The starting design is an 88-residue minibinder that rests its second helix and the following loop against a RidA family protein from Actinomycetes. All structures and outcomes here are computed, not measured.

Target: MLGRVTIERSNPPALHATPGYHHVTKIRADELVMLAGQCPLQPSGELAKGGLTGQTEQVIQNILVALDAAGATPTDVVRTVIYVASPVREQLSAVWTQLNESPLAPAFTSASTLLGVAQLGFPGQLVEIDVTAAL

Starting design: MKEYKKLLKKLKKVLKEAKEKAEKEGGNNEEAELFIKSAMSYYYMLKEYPGLIKHPPERFVKKYKNSNFPKVKETLEIIEKLYELLKQ

Backbone model:
């Protein structure tokens, strides 16, 4: 039977414990859904207010909309890369916590990368998230 | 939105019961676990972002509507009712 989707998440015992993601996400799927990096812009194109917390909130909403448009849910996400424009490690941790307390939380059980970066592309942008899903 | 909040509480309770029943009925039932996780995602979205997406999740409903997992029909009905309330 062609077309059966499987997503297998595992943590080999020889690797360190993680704060919720899995070291390995292995898939068999018919479709790969790649979102453009999701930015904290409102539908109007204006940057979301409220600093890093408010921007992360907007990115969460934007990802939910984009996944839905592709027929996907957060449980279908197999890869994330989280970019935070901050040299402060605690701000990276705060973003991770906010994401894992949000409706997107299942997305971050897959293979995930969290990075501090110097700059992001839109003026004032503090967060951006790449999301890949498999259907 | 007293009806909406009541349905959300019912959805969470039904999904907790579905998870408990799936665990008791033995083995790794990967499709039941995926259904429950996906439905929990809709629960959290409907709770935290009511109105963000106002149409029911047609692909999700179609995929599971004929499934025999615990609480599938009840779960889908509650989700669809929640989206009906959001049409206002």
């Amino acid at each position: 039977m062609l077309g059966r989707v499987t997503i297998e998440r595992s943590n080999p015992p020889a690797l360190h414990a993680t704060p919720g993601y899995h070291h390995v996400t292995k898939i068999r799927a018919d479709e790969l859904v790649m979102l453009a990096g999701q930015c904290p812009l409102q539908p109007s194109g204006e940057l979301a207010k409220g600093g890093l917390t408010g921007q992360t909130e907007q990115v969460i909403q934007n990802i939910l909309v984009a996944l839905d448009a592709a027929g996907a849910t957060p449980t279908d996400v197999v890869r994330t890369v989280i970019y935070v424009a901050s040299p402060v490690r605690e701000q990276l941790s705060a973003v991770w916590t906010q994401l894992n307390e949000s409706p997107l939380a299942p997305a971050f059980t897959s293979a995930s990368t969290l990075l501090g970066v110097a700059q992001l592309g839109f003026p004032g942008q503090l967060v951006e998230i790449d999301v890949t899903a498999a259907l | 939105m007293k009806e909406y909040k009541k349905l959300l509480k019912k959805l969470k309770k039904v999904l907790k019961e579905a998870k408990e029943k799936a665990e008791k009925e033995g083995g790794n039932n990967e499709e039941a676990e995926l259904f429950i996780k996906s439905a929990m995602s809709y629960y959290y979205m409907l709770k935290e972002y009511p109105g963000l997406i106002k149409h029911p999740p047609e692909r999700f409903v179609k995929k599971y509507k004929n499934s025999n997992f615990p609480k599938v029909k009840e779960t889908l009905e509650i989700i669809e009712k929640l989206y009906e309330l959001l049409k206002q």

From the binder's loop, Tyr49, Leu52 and Ile53 lie along a target helix running through Glu57, Ile60, Gln61, Leu64, Val65 and Asp68, and His55 hydrogen-bonds to Asp68. On the binder's second helix, Tyr42 meets target Thr73, Met45 meets Leu64, Tyr44 and Glu48 meet Pro103, and Glu31 forms a salt bridge with Arg4. Each variant alters the binder of the best design so far and is compared with that design.

Q: Would E48R together with H55N be predicted to mature affinity?

A: Yes, predicted affinity rises. Binder Arg48 touches target Pro103, as the glutamate did, and adds a salt bridge with Glu57. Asn55 gives up the histidine's hydrogen bond to target Asp68 and finds no lasting partner. Placing a positive charge near Glu57 plausibly helps, but the substitutions cannot be credited separately. Both are carried forward.

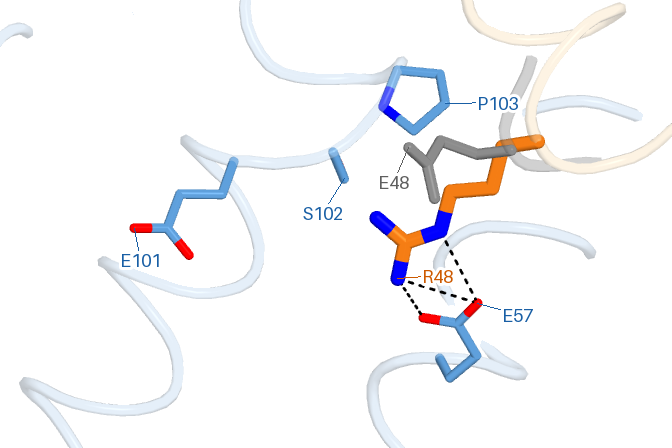
E48R beside target Glu57 and Pro103, with the old side chain gray, the new one orange and target residues blue. These views use one predicted model apiece and draw its polar contacts as dashes; the text goes by what most predictions agree on, which may be fewer bonds.

Q: If we introduce E31R and Y49D, should we expect the binder to improve?

A: No, expect a steep decline. Binder Glu31 paired with target Arg4, while Tyr49 hydrogen-bonded to Glu57 and lay against Ile60, Gln61, Leu64 and Pro103. The variant has no reliable placement on the target. Each substitution could bring like charges together, and either might be responsible. Neither is kept.

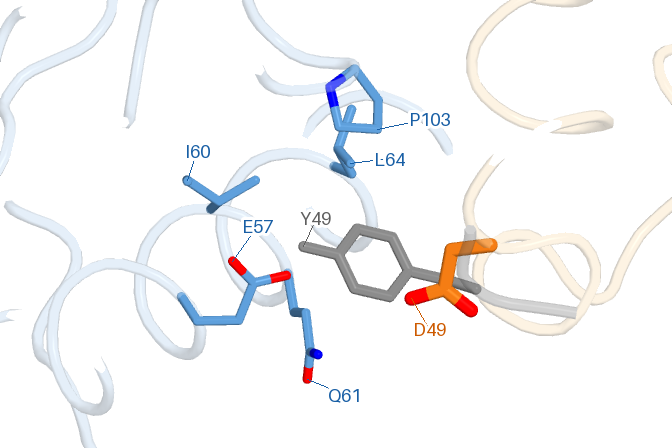
Y49D with target Glu57, Ile60, Gln61, Leu64 and Pro103.

Q: Is Y49N predicted to be favourable or unfavourable for binding?

A: Strongly unfavourable, and it is dropped. Again the binder cannot be placed with confidence. Asparagine is uncharged and can hydrogen-bond, so the likely problem is losing the broad ring that covered target Ile60, Leu64 and Pro103.

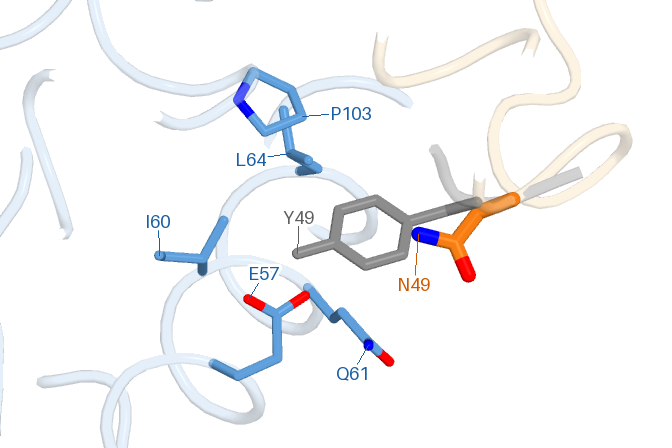
Y49N with target Glu57, Ile60, Gln61, Leu64 and Pro103.

Q: Does L52A make the modelled binder stick better?

A: No, predicted binding is far worse. Binder Leu52 nestles against target Gln61, Leu64 and Val65, whereas the alanine variant has no dependable binding position. A lone methyl group probably cannot fill this largely nonpolar spot. Leucine stays.

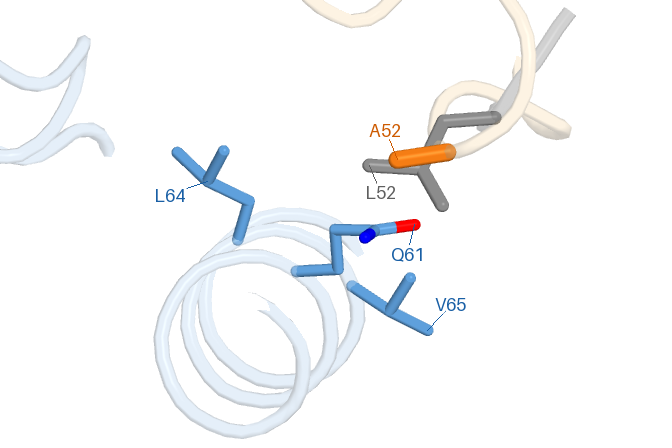
L52A near target Gln61, Leu64 and Val65, with the variant laid onto the earlier design's pose.

Q: Would R59L count as an affinity-maturing change in the prediction?

A: No, it sharply erodes predicted affinity. In the best design so far, Arg59 reaches from the binder's third helix to form a salt bridge with the target's Glu31 and touch Gly71. With leucine, how the binder sits becomes uncertain, plausibly because both reach and charge are gone. Arginine remains.

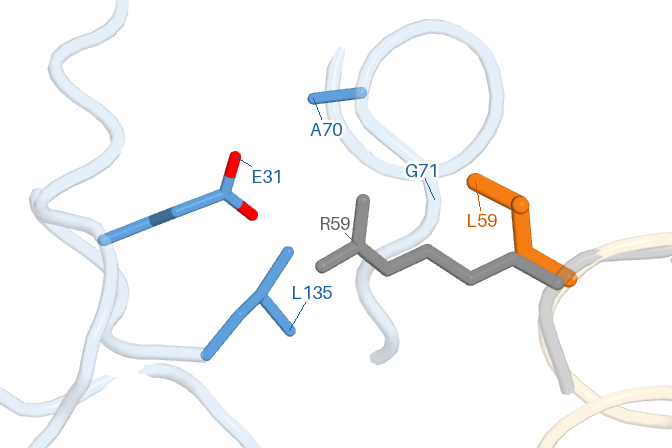
R59L near target Glu31, Gly71 and Leu135, with the variant overlaid on the earlier design's pose.

Q: Should we expect Y49F to improve the binder?

A: No, expect a decline. Binder Phe49 lies against the same target residues as the tyrosine but lacks the hydroxyl that bonded to Glu57. New contacts from binder Lys37 to target Pro106, and from binder Tyr44 to Glu101 and Ser102, do not compensate. Set beside Y49N, this suggests that the ring anchors the binder and the hydroxyl adds to its hold. Tyrosine is retained.

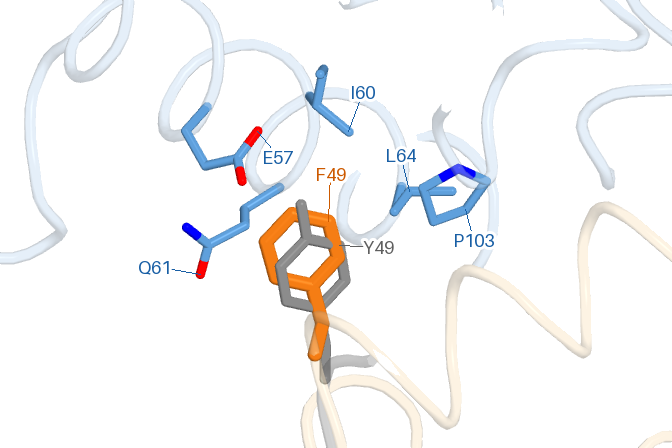
Y49F with target Glu57, Ile60, Gln61, Leu64 and Pro103.

Q: Does L34R look favourable or unfavourable for predicted binding?

A: Favourable. Leu34, on the binder's second helix, only grazed target Thr75. Arginine reaches further, resting against Val5 and forming a salt bridge with Asp76. A long side chain with a positive tip seems to suit this mix of nonpolar and acidic neighbours. L34R joins the best design so far.

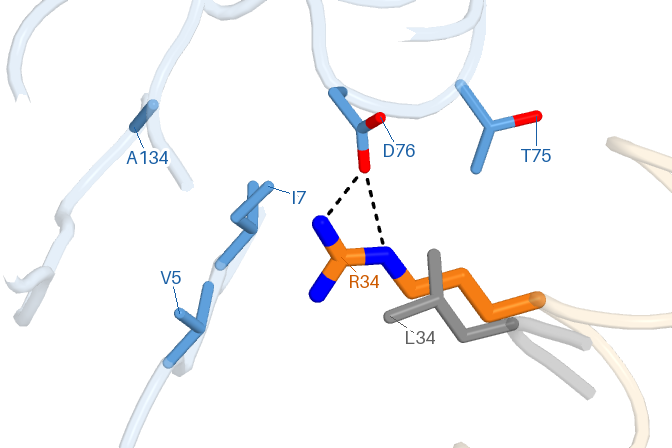
L34R with target Val5, Thr75 and Asp76.

Q: Do R34A and L52D together make the modelled binder stick better?

A: No, predicted binding is much worse, with no trustworthy arrangement of the complex. Binder Ala34 is too short to replace the contacts with target Val5 and Asp76, and Asp52 puts a charge where leucine covered Leu64 and Val65. The earlier L52A result suggests that losing the leucine could suffice, so the cost of R34A is unknown. Both are discarded.

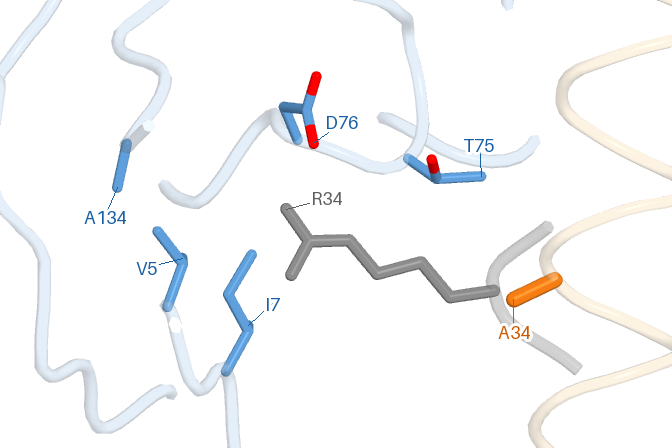
R34A with target Val5, Thr75 and Asp76.

Q: Would R48H be expected to mature affinity?

A: No, predicted affinity falls steeply. Binder His48 loses the salt bridge with target Glu57 and makes no stable contact. The binder also shifts: its Arg34 leaves target Asp76 and approaches the like-charged Arg9, and its Ser38 lets go of Thr73. New contacts with target Thr109 and Pro103 do not make up the loss. Histidine is shorter and mostly neutral, which probably makes it a poor partner for Glu57 here. Arg48 stays.

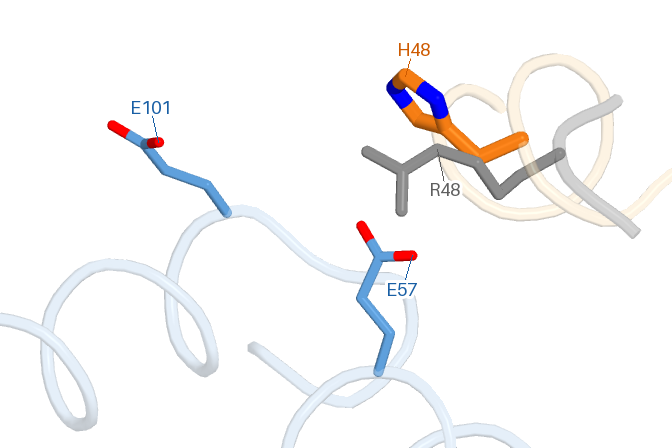
R48H with target Glu57 and Glu101.

Q: If we introduce S41D, should we expect an improvement?

A: Yes, a large improvement is expected. Ser41, on the binder's second helix, simply touched target Pro74. Aspartate keeps that contact, rests on Thr73, and hydrogen-bonds to both Thr73 and Thr75, including the backbone of Thr75. Binder Ser38 no longer packs against Thr73. A carboxylate is a strong hydrogen-bond acceptor, which appears to suit this cluster of donors. S41D is carried forward.

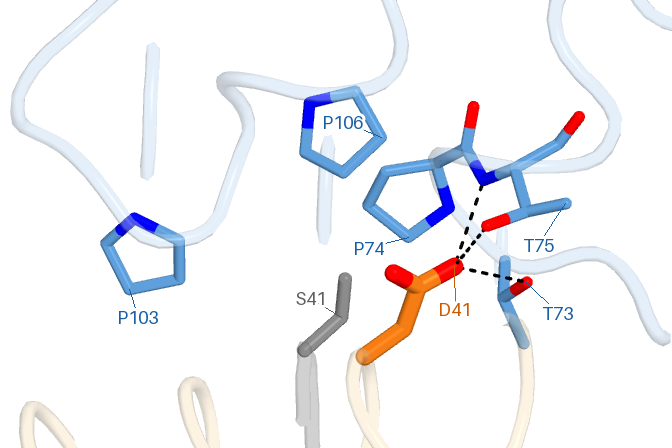
S41D with target Thr73, Pro74 and Thr75.

Q: Is D41V combined with I53V predicted to be favourable or unfavourable?

A: Very unfavourable. Binder Val41 touches target Pro74 and Pro106, but its side chain cannot hydrogen-bond to the threonines. The smaller Val53 still meets target Asp68 but loses Val65. Binder Arg34 also loses its hold on target Val5, Asp76 and the Ala134 backbone, although binder Ser38 gains a hydrogen bond to Thr75. The damage cannot be divided between the substitutions, and neither is kept.

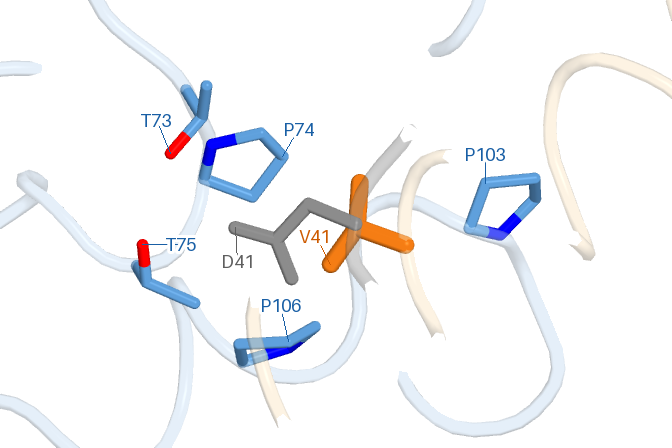
D41V with target Thr73, Pro74, Thr75 and Pro106.

Q: Does D41E give the binder a better predicted grip?

A: No, predicted binding is far worse. Binder Glu41 keeps the negative charge and touches target Pro74, Thr75 and Pro106, but the hydrogen bonds to Thr73 and Thr75 disappear. The extra methylene probably carries the carboxylate out of position, so charge alone is not enough. Aspartate remains.

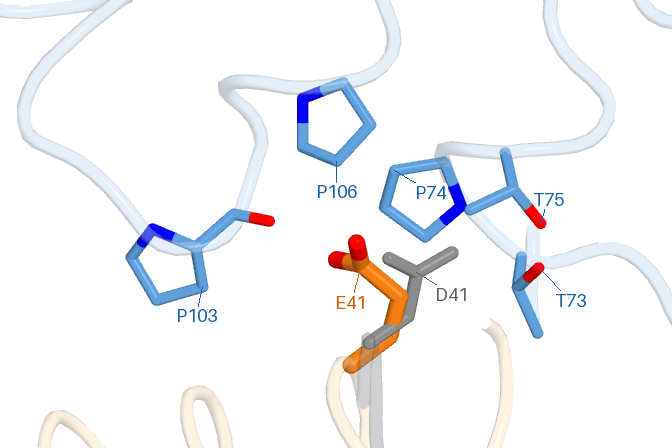
D41E with target Thr73, Pro74, Thr75 and Pro106.

Q: Would R59H be predicted to mature affinity?

A: No, it erodes predicted affinity. Binder Arg59 paired with the target's Glu31 and lay against Gly71 and Leu135. The variant sits differently, with His59 hydrogen-bonding to target Asp68 and touching Ala69. As with leucine, the inference is that a shorter side chain without a firm positive charge cannot maintain the link to Glu31. R59H is set aside.

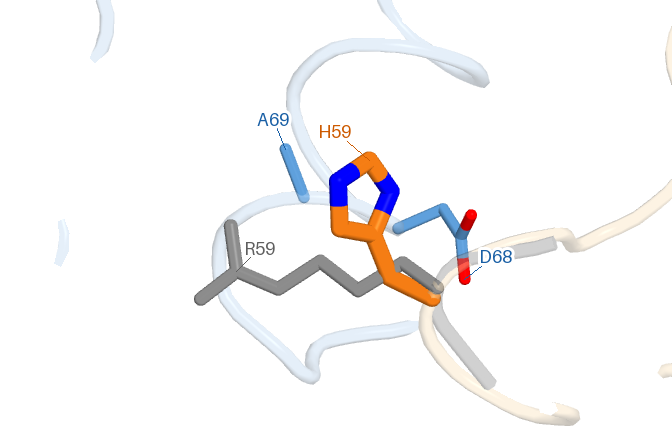
R59H with target Asp68 and Ala69, with the old binder laid onto the new pose.

Q: With Y42L, should we expect the binder to improve?

A: No, expect no meaningful change. Binder Tyr42 rested on target Thr73, and leucine only brushes it, while binder Ser38 moves into contact with that threonine. The ring here seems much less important than the one at binder position 49. With nothing gained, tyrosine stays.

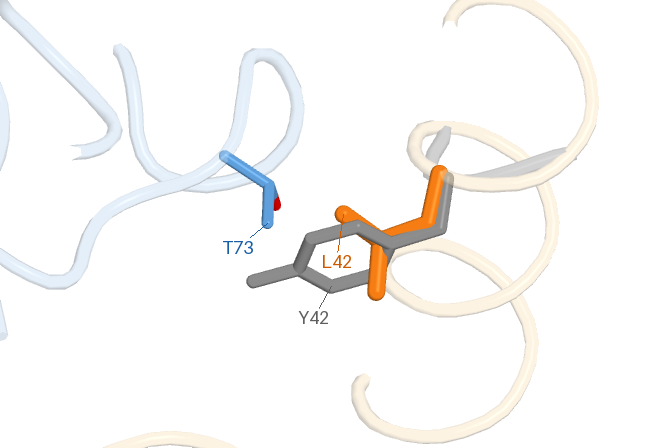
Y42L beside target Thr73.

Q: Is D41N favourable or unfavourable for predicted binding?

A: Strongly unfavourable. Binder Asn41 still hydrogen-bonds to target Thr73 and Thr75 and touches Pro74, but the bond to the Thr75 backbone is gone, along with the charge. That is a small change in contacts for so large a drop. Taken with serine and glutamate, it suggests that the site needs a carboxylate at just the length aspartate provides. Asp41 is retained.

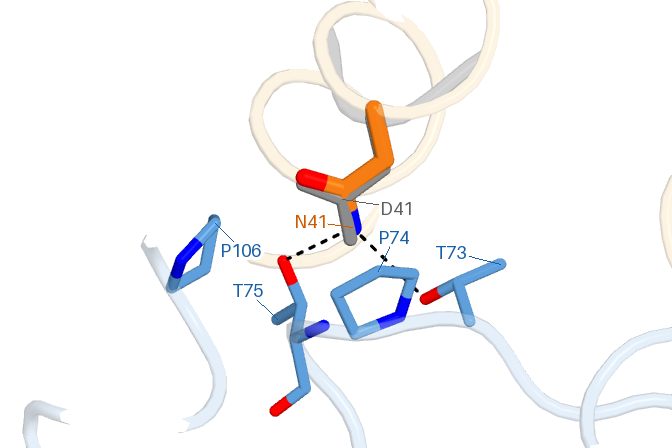
D41N with target Thr73, Pro74 and Thr75.

Q: Does R34H make the modelled binder stick better?

A: No, predicted binding stays roughly where it was. Binder His34 replaces the salt bridge to target Asp76 with a hydrogen bond and gives up the contacts with Val5 and the Ala134 backbone. Binder Ser38 also loses its hydrogen bond to Thr73. A polar link to Asp76, which the original leucine lacked, may be what matters most. Arg34 stays.

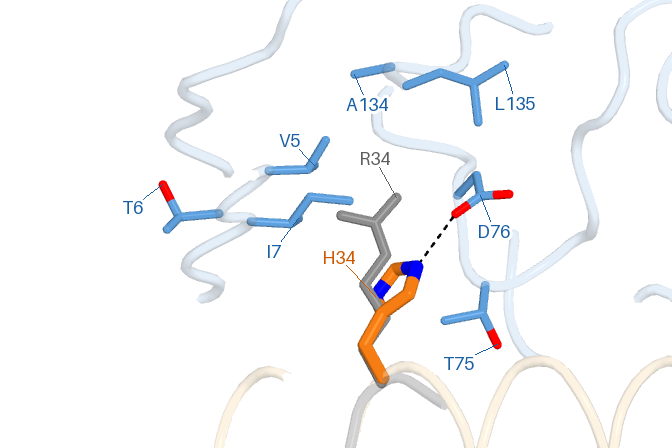
R34H with target Val5, Asp76 and Ala134.

The best design overall carries L34R, S41D, E48R and H55N. It has a confidently modelled interface and is predicted to bind far better than the starting design.

Final design: MKEYKKLLKKLKKVLKEAKEKAEKEGGNNEEAERFIKSAMDYYYMLKRYPGLIKNPPERFVKKYKNSNFPKVKETLEIIEKLYELLKQ

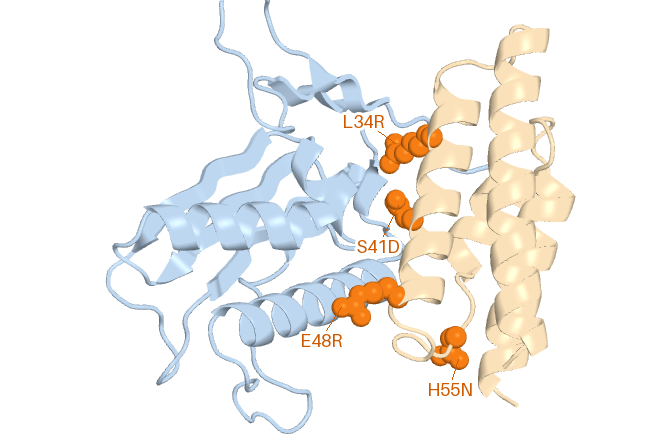
The whole final complex, with the target pale blue, the binder pale orange and the side chains that differ from the start as orange spheres.

Against this target, the predictions favour a nonpolar core with carefully placed polar groups around it. In the binder's loop, position 49 wants tyrosine, with its ring against target Ile60, Leu64 and Pro103 and its hydroxyl at Glu57. Position 52 wants the bulk of leucine over target Leu64 and Val65. Binder Met45 and Ile53 flank this core, though neither is tested alone.

Along the binder's helices, the predictions favour aspartate at 41 for target Thr73 and Thr75, arginine at 48 for Glu57, and arginine at 59 for the target's Glu31. Binder position 34 does well with a polar partner for target Asp76, whether arginine or histidine, and position 42 accepts leucine about as well as tyrosine.

The changes to avoid, by these predictions, are shrinking binder residues 49 or 52, shortening the arginines at 48 or 59, and swapping in close relatives at the most exacting sites: phenylalanine for Tyr49, and glutamate or asparagine for Asp41.